Target, inhibitor of growth family member 3: MLYLEDYLEMIEQLPMDLRDRFTEMREMDLQVQNAMDQLEQRVSEFFMNAKKNKPEWREEQMASIKKDYYKALEDADEKVQLANQIYDLHLS

Starting design, a 66-residue minibinder: SMSIYEQVKKKAQKAVQAMIDAGASEKTIEIGLFLLLDKSDPSNEEVLDAFVDVFEELVEYMKALQ

Here is the predicted structure of the unmutated complex.
């Protein structure tokens, strides 16, 4: 028996409202993944170029990257709340 | 006793290893390393050098796993 089919059966037992929330979580996952991919790219470029550039460049890039991180963290925080609601349903 | 560079590098390597042990992806570990640098003293060239070297080690380690 496939584990995927077992997982889908658990989802079908959820109320309709929570099924909609699970769909939102999957969409937010993609948004967070895109933000993290872009952030990783900027972080990698920072480390590769940090020694070659002036301290002012490093300060500017670090501030900009940090801003992008906090935005992504805000988006991910909404995902954690949805996941906690799903866990609470299974614990009770 | 150990230089600032060596002390920082050892701590950064330990943090990277902890993230690896927790199952974090390379993307997550690189971002975590950046955030640790931001909390440290990135204007200190020895600190920066240590973090850059740990980043390079992480990239090489991840390439070896592929």
């Amino acid at each position: 028996m496939l584990y995927l089919e077992d997982y889908l059966e658990m989802i079908e037992q959820l109320p309709m409202d929570l099924r909609d929330r699970f769909t939102e979580m999957r969409e937010m996952d993609l948004q967070v993944q895109n933000a993290m991919d872009q952030l990783e790219q900027r972080v990698s470029e920072f480390f590769m170029n940090a020694k070659k550039n002036k301290p002012e460049w490093r300060e500017e890039q670090m501030a900009s990257i940090k801003k992008d991180y906090y935005k992504a963290l805000e988006d991910a925080d909404e995902k954690v709340q949805l996941a906690n609601q799903i866990y609470d349903l299974h614990l009770s | 006793s150990m230089s600032i560079y060596e002390q920082v590098k050892k701590k950064a390597q330990k943090a990277v290893q902890a993230m690896i042990d927790a199952g974090a992806s390379e993307k997550t570990i690189e971002i975590g390393l950046f955030l640790l640098l931001d909390k440290s003293d990135p204007s200190n060239e020895e600190v920066l050098d240590a973090f850059v070297d740990v980043f390079e080690e992480l990239v090489e380690y991840m390439k070896a796993l592929q």

The site is helical. Target Leu39, Val43, Phe46, Phe47, Met62, Ile65 and Tyr69 form a hydrophobic patch, bordered by acidic Asp37 and Glu40 and basic Lys51, Arg58 and Lys66. The binder covers the patch with helix 2, while helix 3 reaches target Lys51 and Arg58.

Every structure and binding effect here is a computational prediction, not a measurement. Each step mutates the current lead, initially the starting design.

## Step 1: I31E

Binder Ile31, in helix 2, rests against target Leu39 and Tyr69. With I31E, the binder ends up with about the same predicted binding. The pose shifts and the glutamate sits near like-charged target Glu40, so the contacts do not explain the tolerance. The current lead stays.

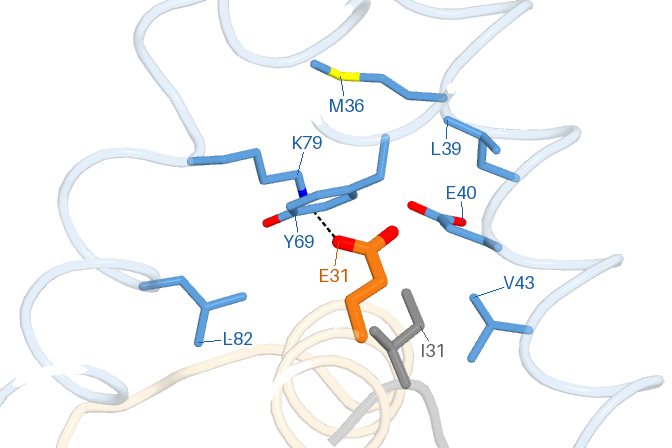
I31E near target Leu39, Glu40 and Tyr69, with the old side chain gray, the new one orange and target residues blue. Here and below, any dashes link polar atoms that lie close in one sampled model; some don't hold up in repeat predictions, and the text doesn't count them.

## Step 2: F34E

Binder Phe34, in helix 2, touches target Val43, Phe46, Phe47, Met62 and Ile65. Relative to the current lead, F34E makes the modelled interaction neither stronger nor weaker. Glutamate reaches the same residues, perhaps through its methylene groups, though binder Leu37 and Asp38 lose some packing. Phenylalanine is kept.

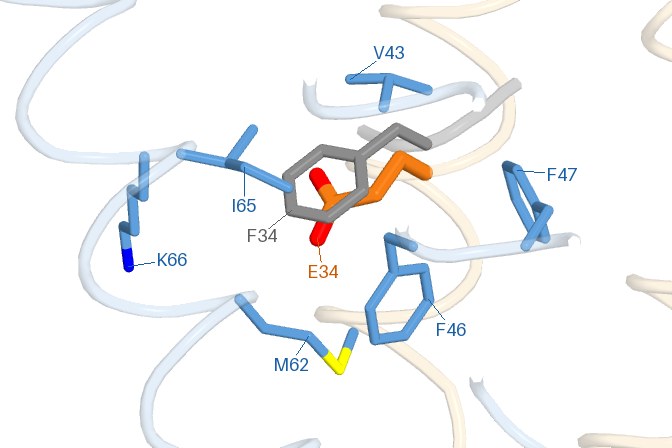
F34E among target Val43, Phe46, Phe47, Met62 and Ile65.

## Step 3: F55I

Binder Phe55, in helix 3, lies against target Ser44 and Phe47. Basically, F55I leaves predicted binding where it is. Isoleucine retains the Phe47 contact, which may suffice. Binder Glu30 gains a hydrogen bond to target Ser44, while binder Leu33 loses target Phe47. The mutation is set aside.

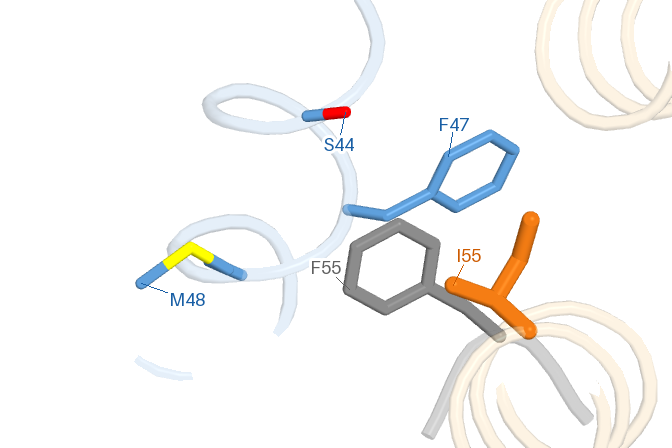
F55I beside target Ser44, Phe47 and Met48.

## Step 4: L48E

Binder Leu48, in helix 3, meets target Ala50 and Arg58. For the L48E variant, the interface is predicted to bind worse. Glutamate forms a salt bridge with Arg58 but loses Ala50. The bridge may not repay the cost of stripping water from a carboxylate, and leucine stays.

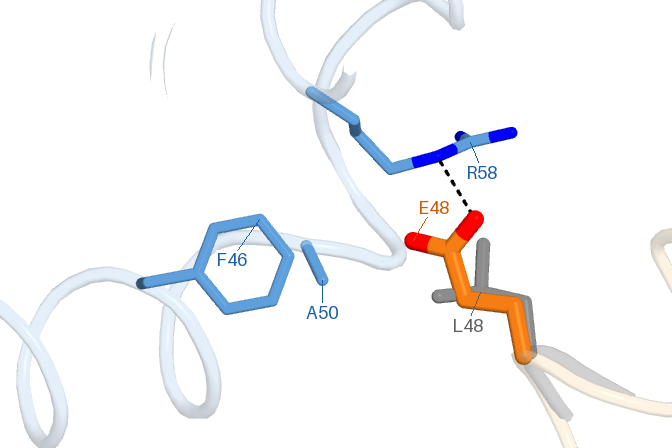
L48E near target Ala50 and Arg58, with the old binder laid onto the new pose.

## Step 5: V52D

Binder Val52, in helix 3, leans on target Lys51. The computed binding call for V52D is a loss. Aspartate still touches Lys51 but forms no salt bridge, and it may crowd negative charge beside binder Asp49 and Asp53. Valine remains.

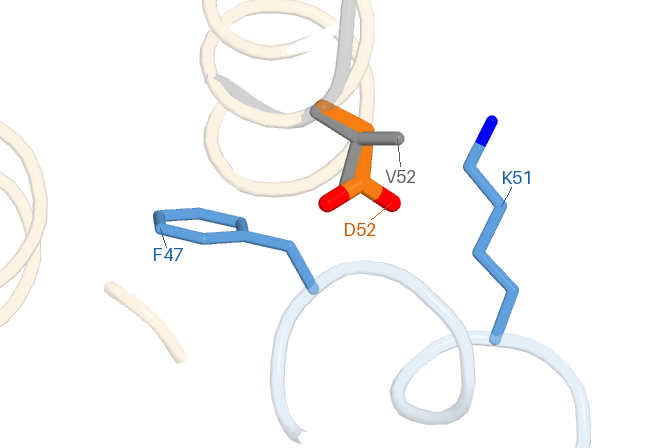
V52D near target Phe47 and Lys51, with the old binder laid onto the new pose.

## Step 6: L37D

Binder Leu37, in helix 2, nestles against target Phe46, Phe47 and Met62. Think of L37D as a large downgrade to predicted binding. No reliable pose emerges, plausibly because a short, charged side chain suits this oily surface poorly. The mutation is dropped.

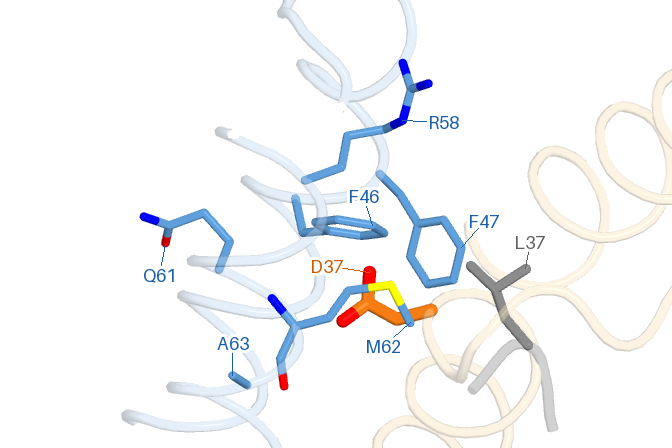
L37D overlaid on the earlier pose, near target Phe46, Phe47 and Met62.

## Step 7: F55K

Lysine replaces binder Phe55, the ring touching target Ser44 and Phe47. As for F55K, the binder is expected to bind about as well as before. Lysine still meets Phe47, probably through its aliphatic stem, although binder Leu37 loses that partner. The current lead holds.

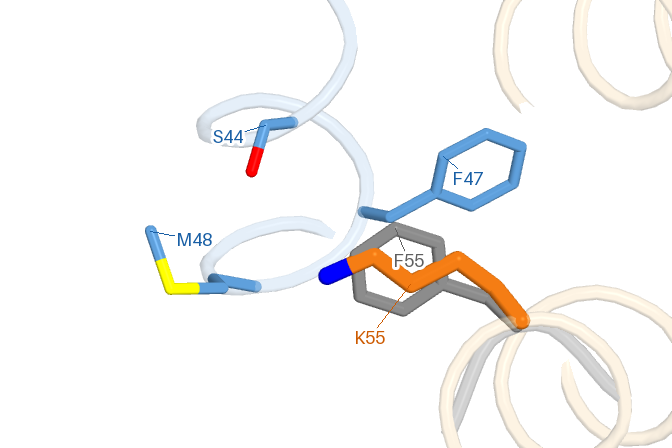
F55K near target Ser44 and Phe47, with the old binder laid onto the new pose.

## Step 8: F55S

Serine now replaces the same binder ring beside target Ser44 and Phe47. Relative to the current lead, F55S leaves the predicted interaction about as strong. Serine touches Phe47 and binder Glu30 hydrogen-bonds to target Ser44, while binder Leu37 and Asp38 shed some packing. Bulk seems unnecessary here, but phenylalanine is retained.

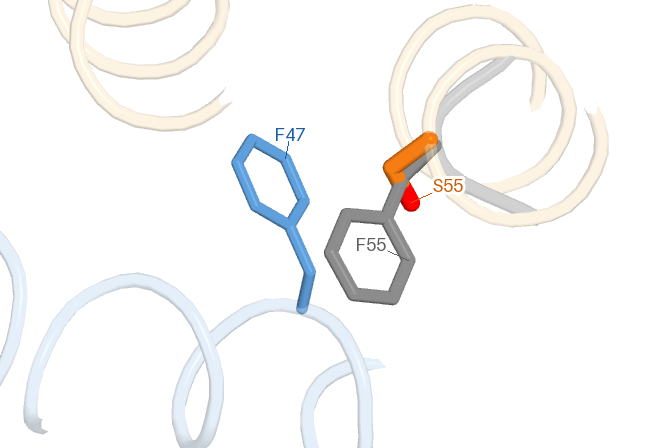
F55S near target Phe47, with the old binder laid onto the new pose.

## Step 9: L48K

Lysine replaces binder Leu48, which contacts target Ala50 and Arg58. Basically, L48K pushes predicted binding neither up nor down. Lysine loses Ala50 and lies against Arg58 despite their like charges. Losing Ala50 therefore seems insufficient to explain L48E, and simple charge pairing explains neither result. Leucine stays.

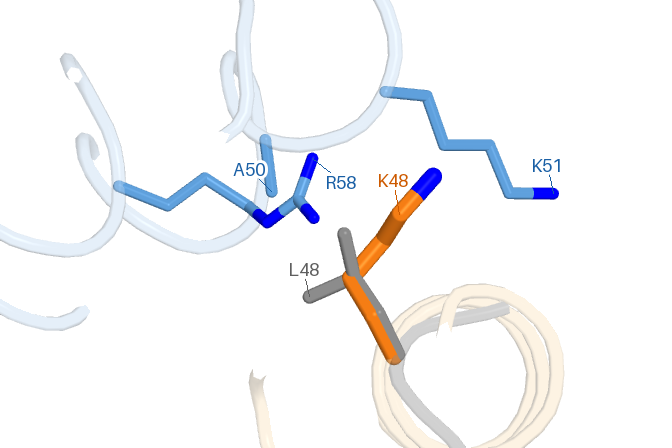
L48K near target Ala50, Lys51 and Arg58, with the old binder laid onto the new pose.

## Step 10: L33K

Binder Leu33, in helix 2, sits against target Phe47. For the L33K variant, the interface is predicted to bind far worse. The binder cannot be placed with confidence. A charge here may disturb packing against the target or between the binder's own helices, and the mutation is discarded.

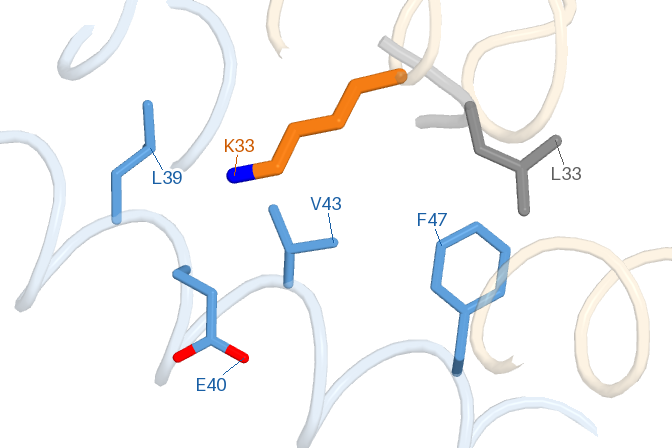
L33K overlaid on the earlier pose, near target Val43 and Phe47.

## Step 11: L37W

Tryptophan replaces binder Leu37, which touches target Phe46, Phe47 and Met62. The modelled binding call for L37W is a loss, though a smaller one than for L37D. The pose is again uncertain. Tryptophan is hydrophobic but probably too bulky, so leucine remains.

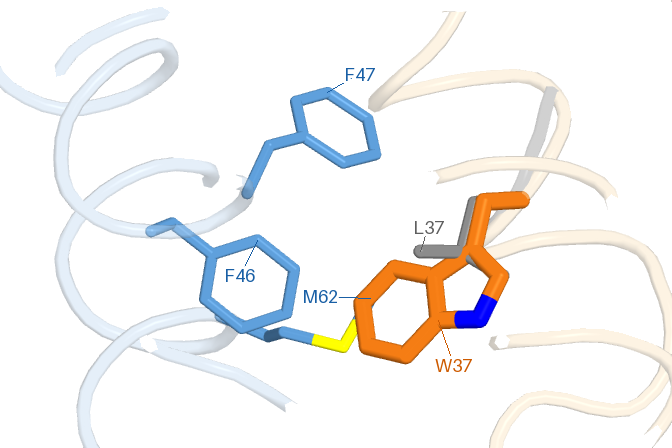
L37W overlaid on the earlier pose, near target Phe46, Phe47 and Met62.

## Step 12: F34R

Arginine replaces binder Phe34 amid target Val43, Phe46, Phe47, Met62 and Ile65. Think of F34R as a steep downgrade to computed binding. No dependable pose results. Since glutamate is tolerated, the likely problem is arginine's length or its positive charge near the target's basic border. The current lead is unchanged.

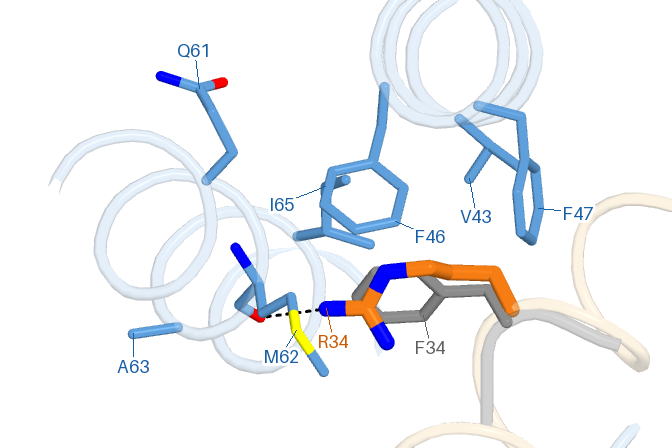
F34R with target Val43, Phe46, Phe47, Met62 and Ile65.

## Step 13: A24K

Binder Ala24, in the loop before helix 2, has no lasting contact with the target. With A24K, the binder ends up with better predicted binding. Lysine makes no steady contact either, so the contacts do not explain the gain. An effect on the loop or on overall charge is possible. This variant becomes the current lead.

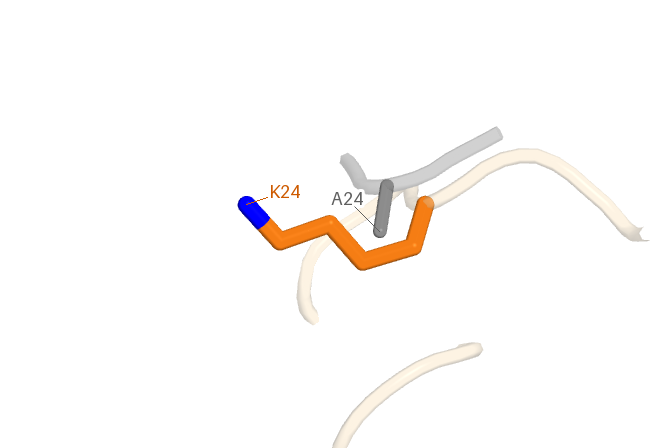
A24K, with no target residue close enough to draw.

## Step 14: E30K

Binder Glu30, in helix 2, sits near like-charged target Glu40. Relative to the current lead, E30K makes the predicted interaction stronger. Lysine lies along Glu40 and forms a salt bridge with it, likely turning repulsion into attraction. Binder Lys27 also gains target Met36, while binder Phe55 loses a contact with target Met48. E30K is carried forward with A24K.

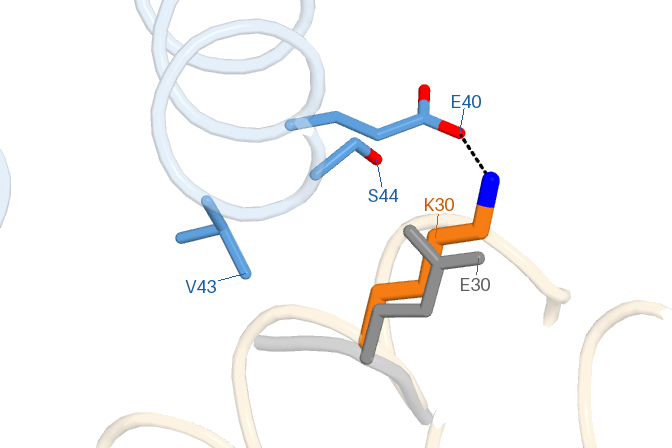
E30K beside target Glu40, Val43 and Ser44.

## Step 15: E45W

Binder Glu45, in helix 3, forms a salt bridge with target Arg58. Basically, E45W moves predicted binding nowhere. Tryptophan settles against target Lys51 instead, which loses its packing with binder Asp49 and its bridge to binder Asp53. The new packing may offset these losses. Glutamate is kept.

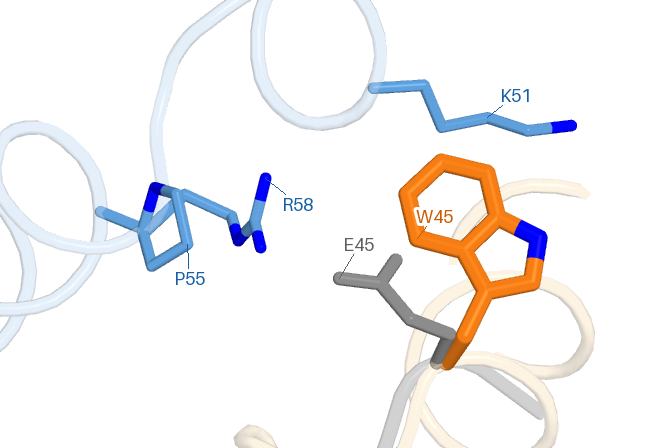
E45W beside target Lys51, Pro55 and Arg58.

## Step 16: K27A

Binder Lys27, in helix 2, touches target Met36 and Glu40 and forms a salt bridge with target Asp37. For the K27A variant, the modelled interface binds about the same. Alanine keeps only Glu40, while binder Lys30 gains a hydrogen bond to target Ser44, possibly compensating. Lysine stays.

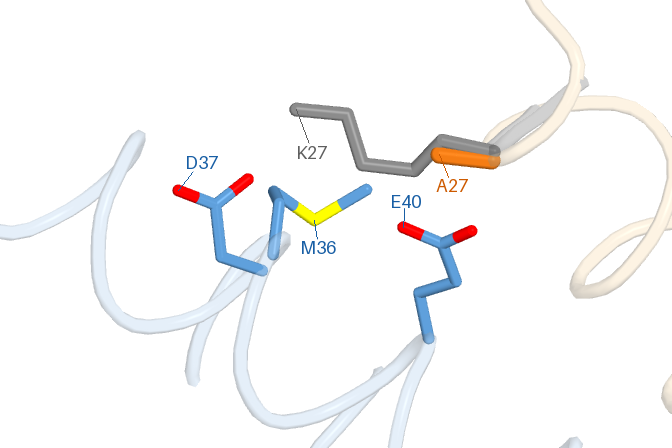
K27A beside target Met36, Asp37 and Glu40.

## Step 17: L37M

Methionine replaces binder Leu37 against target Phe46, Phe47 and Met62. The predicted binding call for L37M is no real change. All these contacts survive, suggesting that a medium-sized nonpolar side chain fits where aspartate and tryptophan do not. The current lead stands.

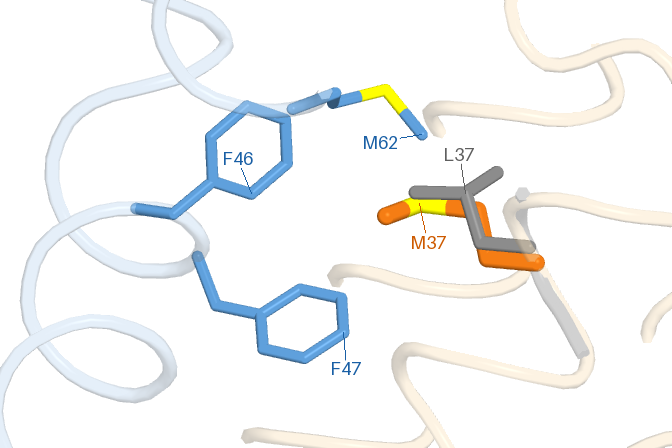
L37M against target Phe46, Phe47 and Met62.

## What the target wants

The best design overall carries A24K and E30K: SMSIYEQVKKKAQKAVQAMIDAGKSEKTIKIGLFLLLDKSDPSNEEVLDAFVDVFEELVEYMKALQ

It is predicted to bind far better than the start, and its interface is modelled with confidence.

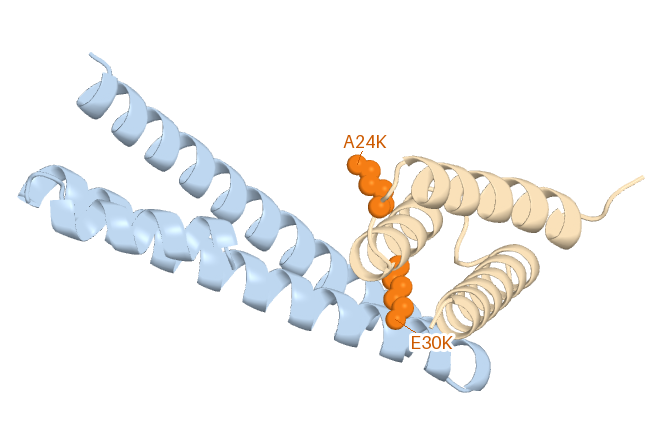
The final complex, with the target pale blue, the binder pale orange, and the A24K and E30K side chains as orange spheres.

The predictions favor a hydrophobic helix 2 face against target Phe46, Phe47 and Met62, carried by binder positions 33, 34 and 37. They favor leucine over lysine at 33, and leucine or methionine over aspartate or tryptophan at 37. Position 34 accepts phenylalanine or glutamate, but arginine is strongly disfavored.

On binder helix 3, they favor valine at 52 and leucine or lysine at 48. The acids tried there are best avoided, despite nearby basic target residues. Binder position 55 accepts varied side chains, and positions 27, 31 and 45 each tolerate the one replacement tried.

The predicted gains come from lysine at binder position 30, where an acid would face target Glu40, and at loop position 24, where the benefit appears indirect.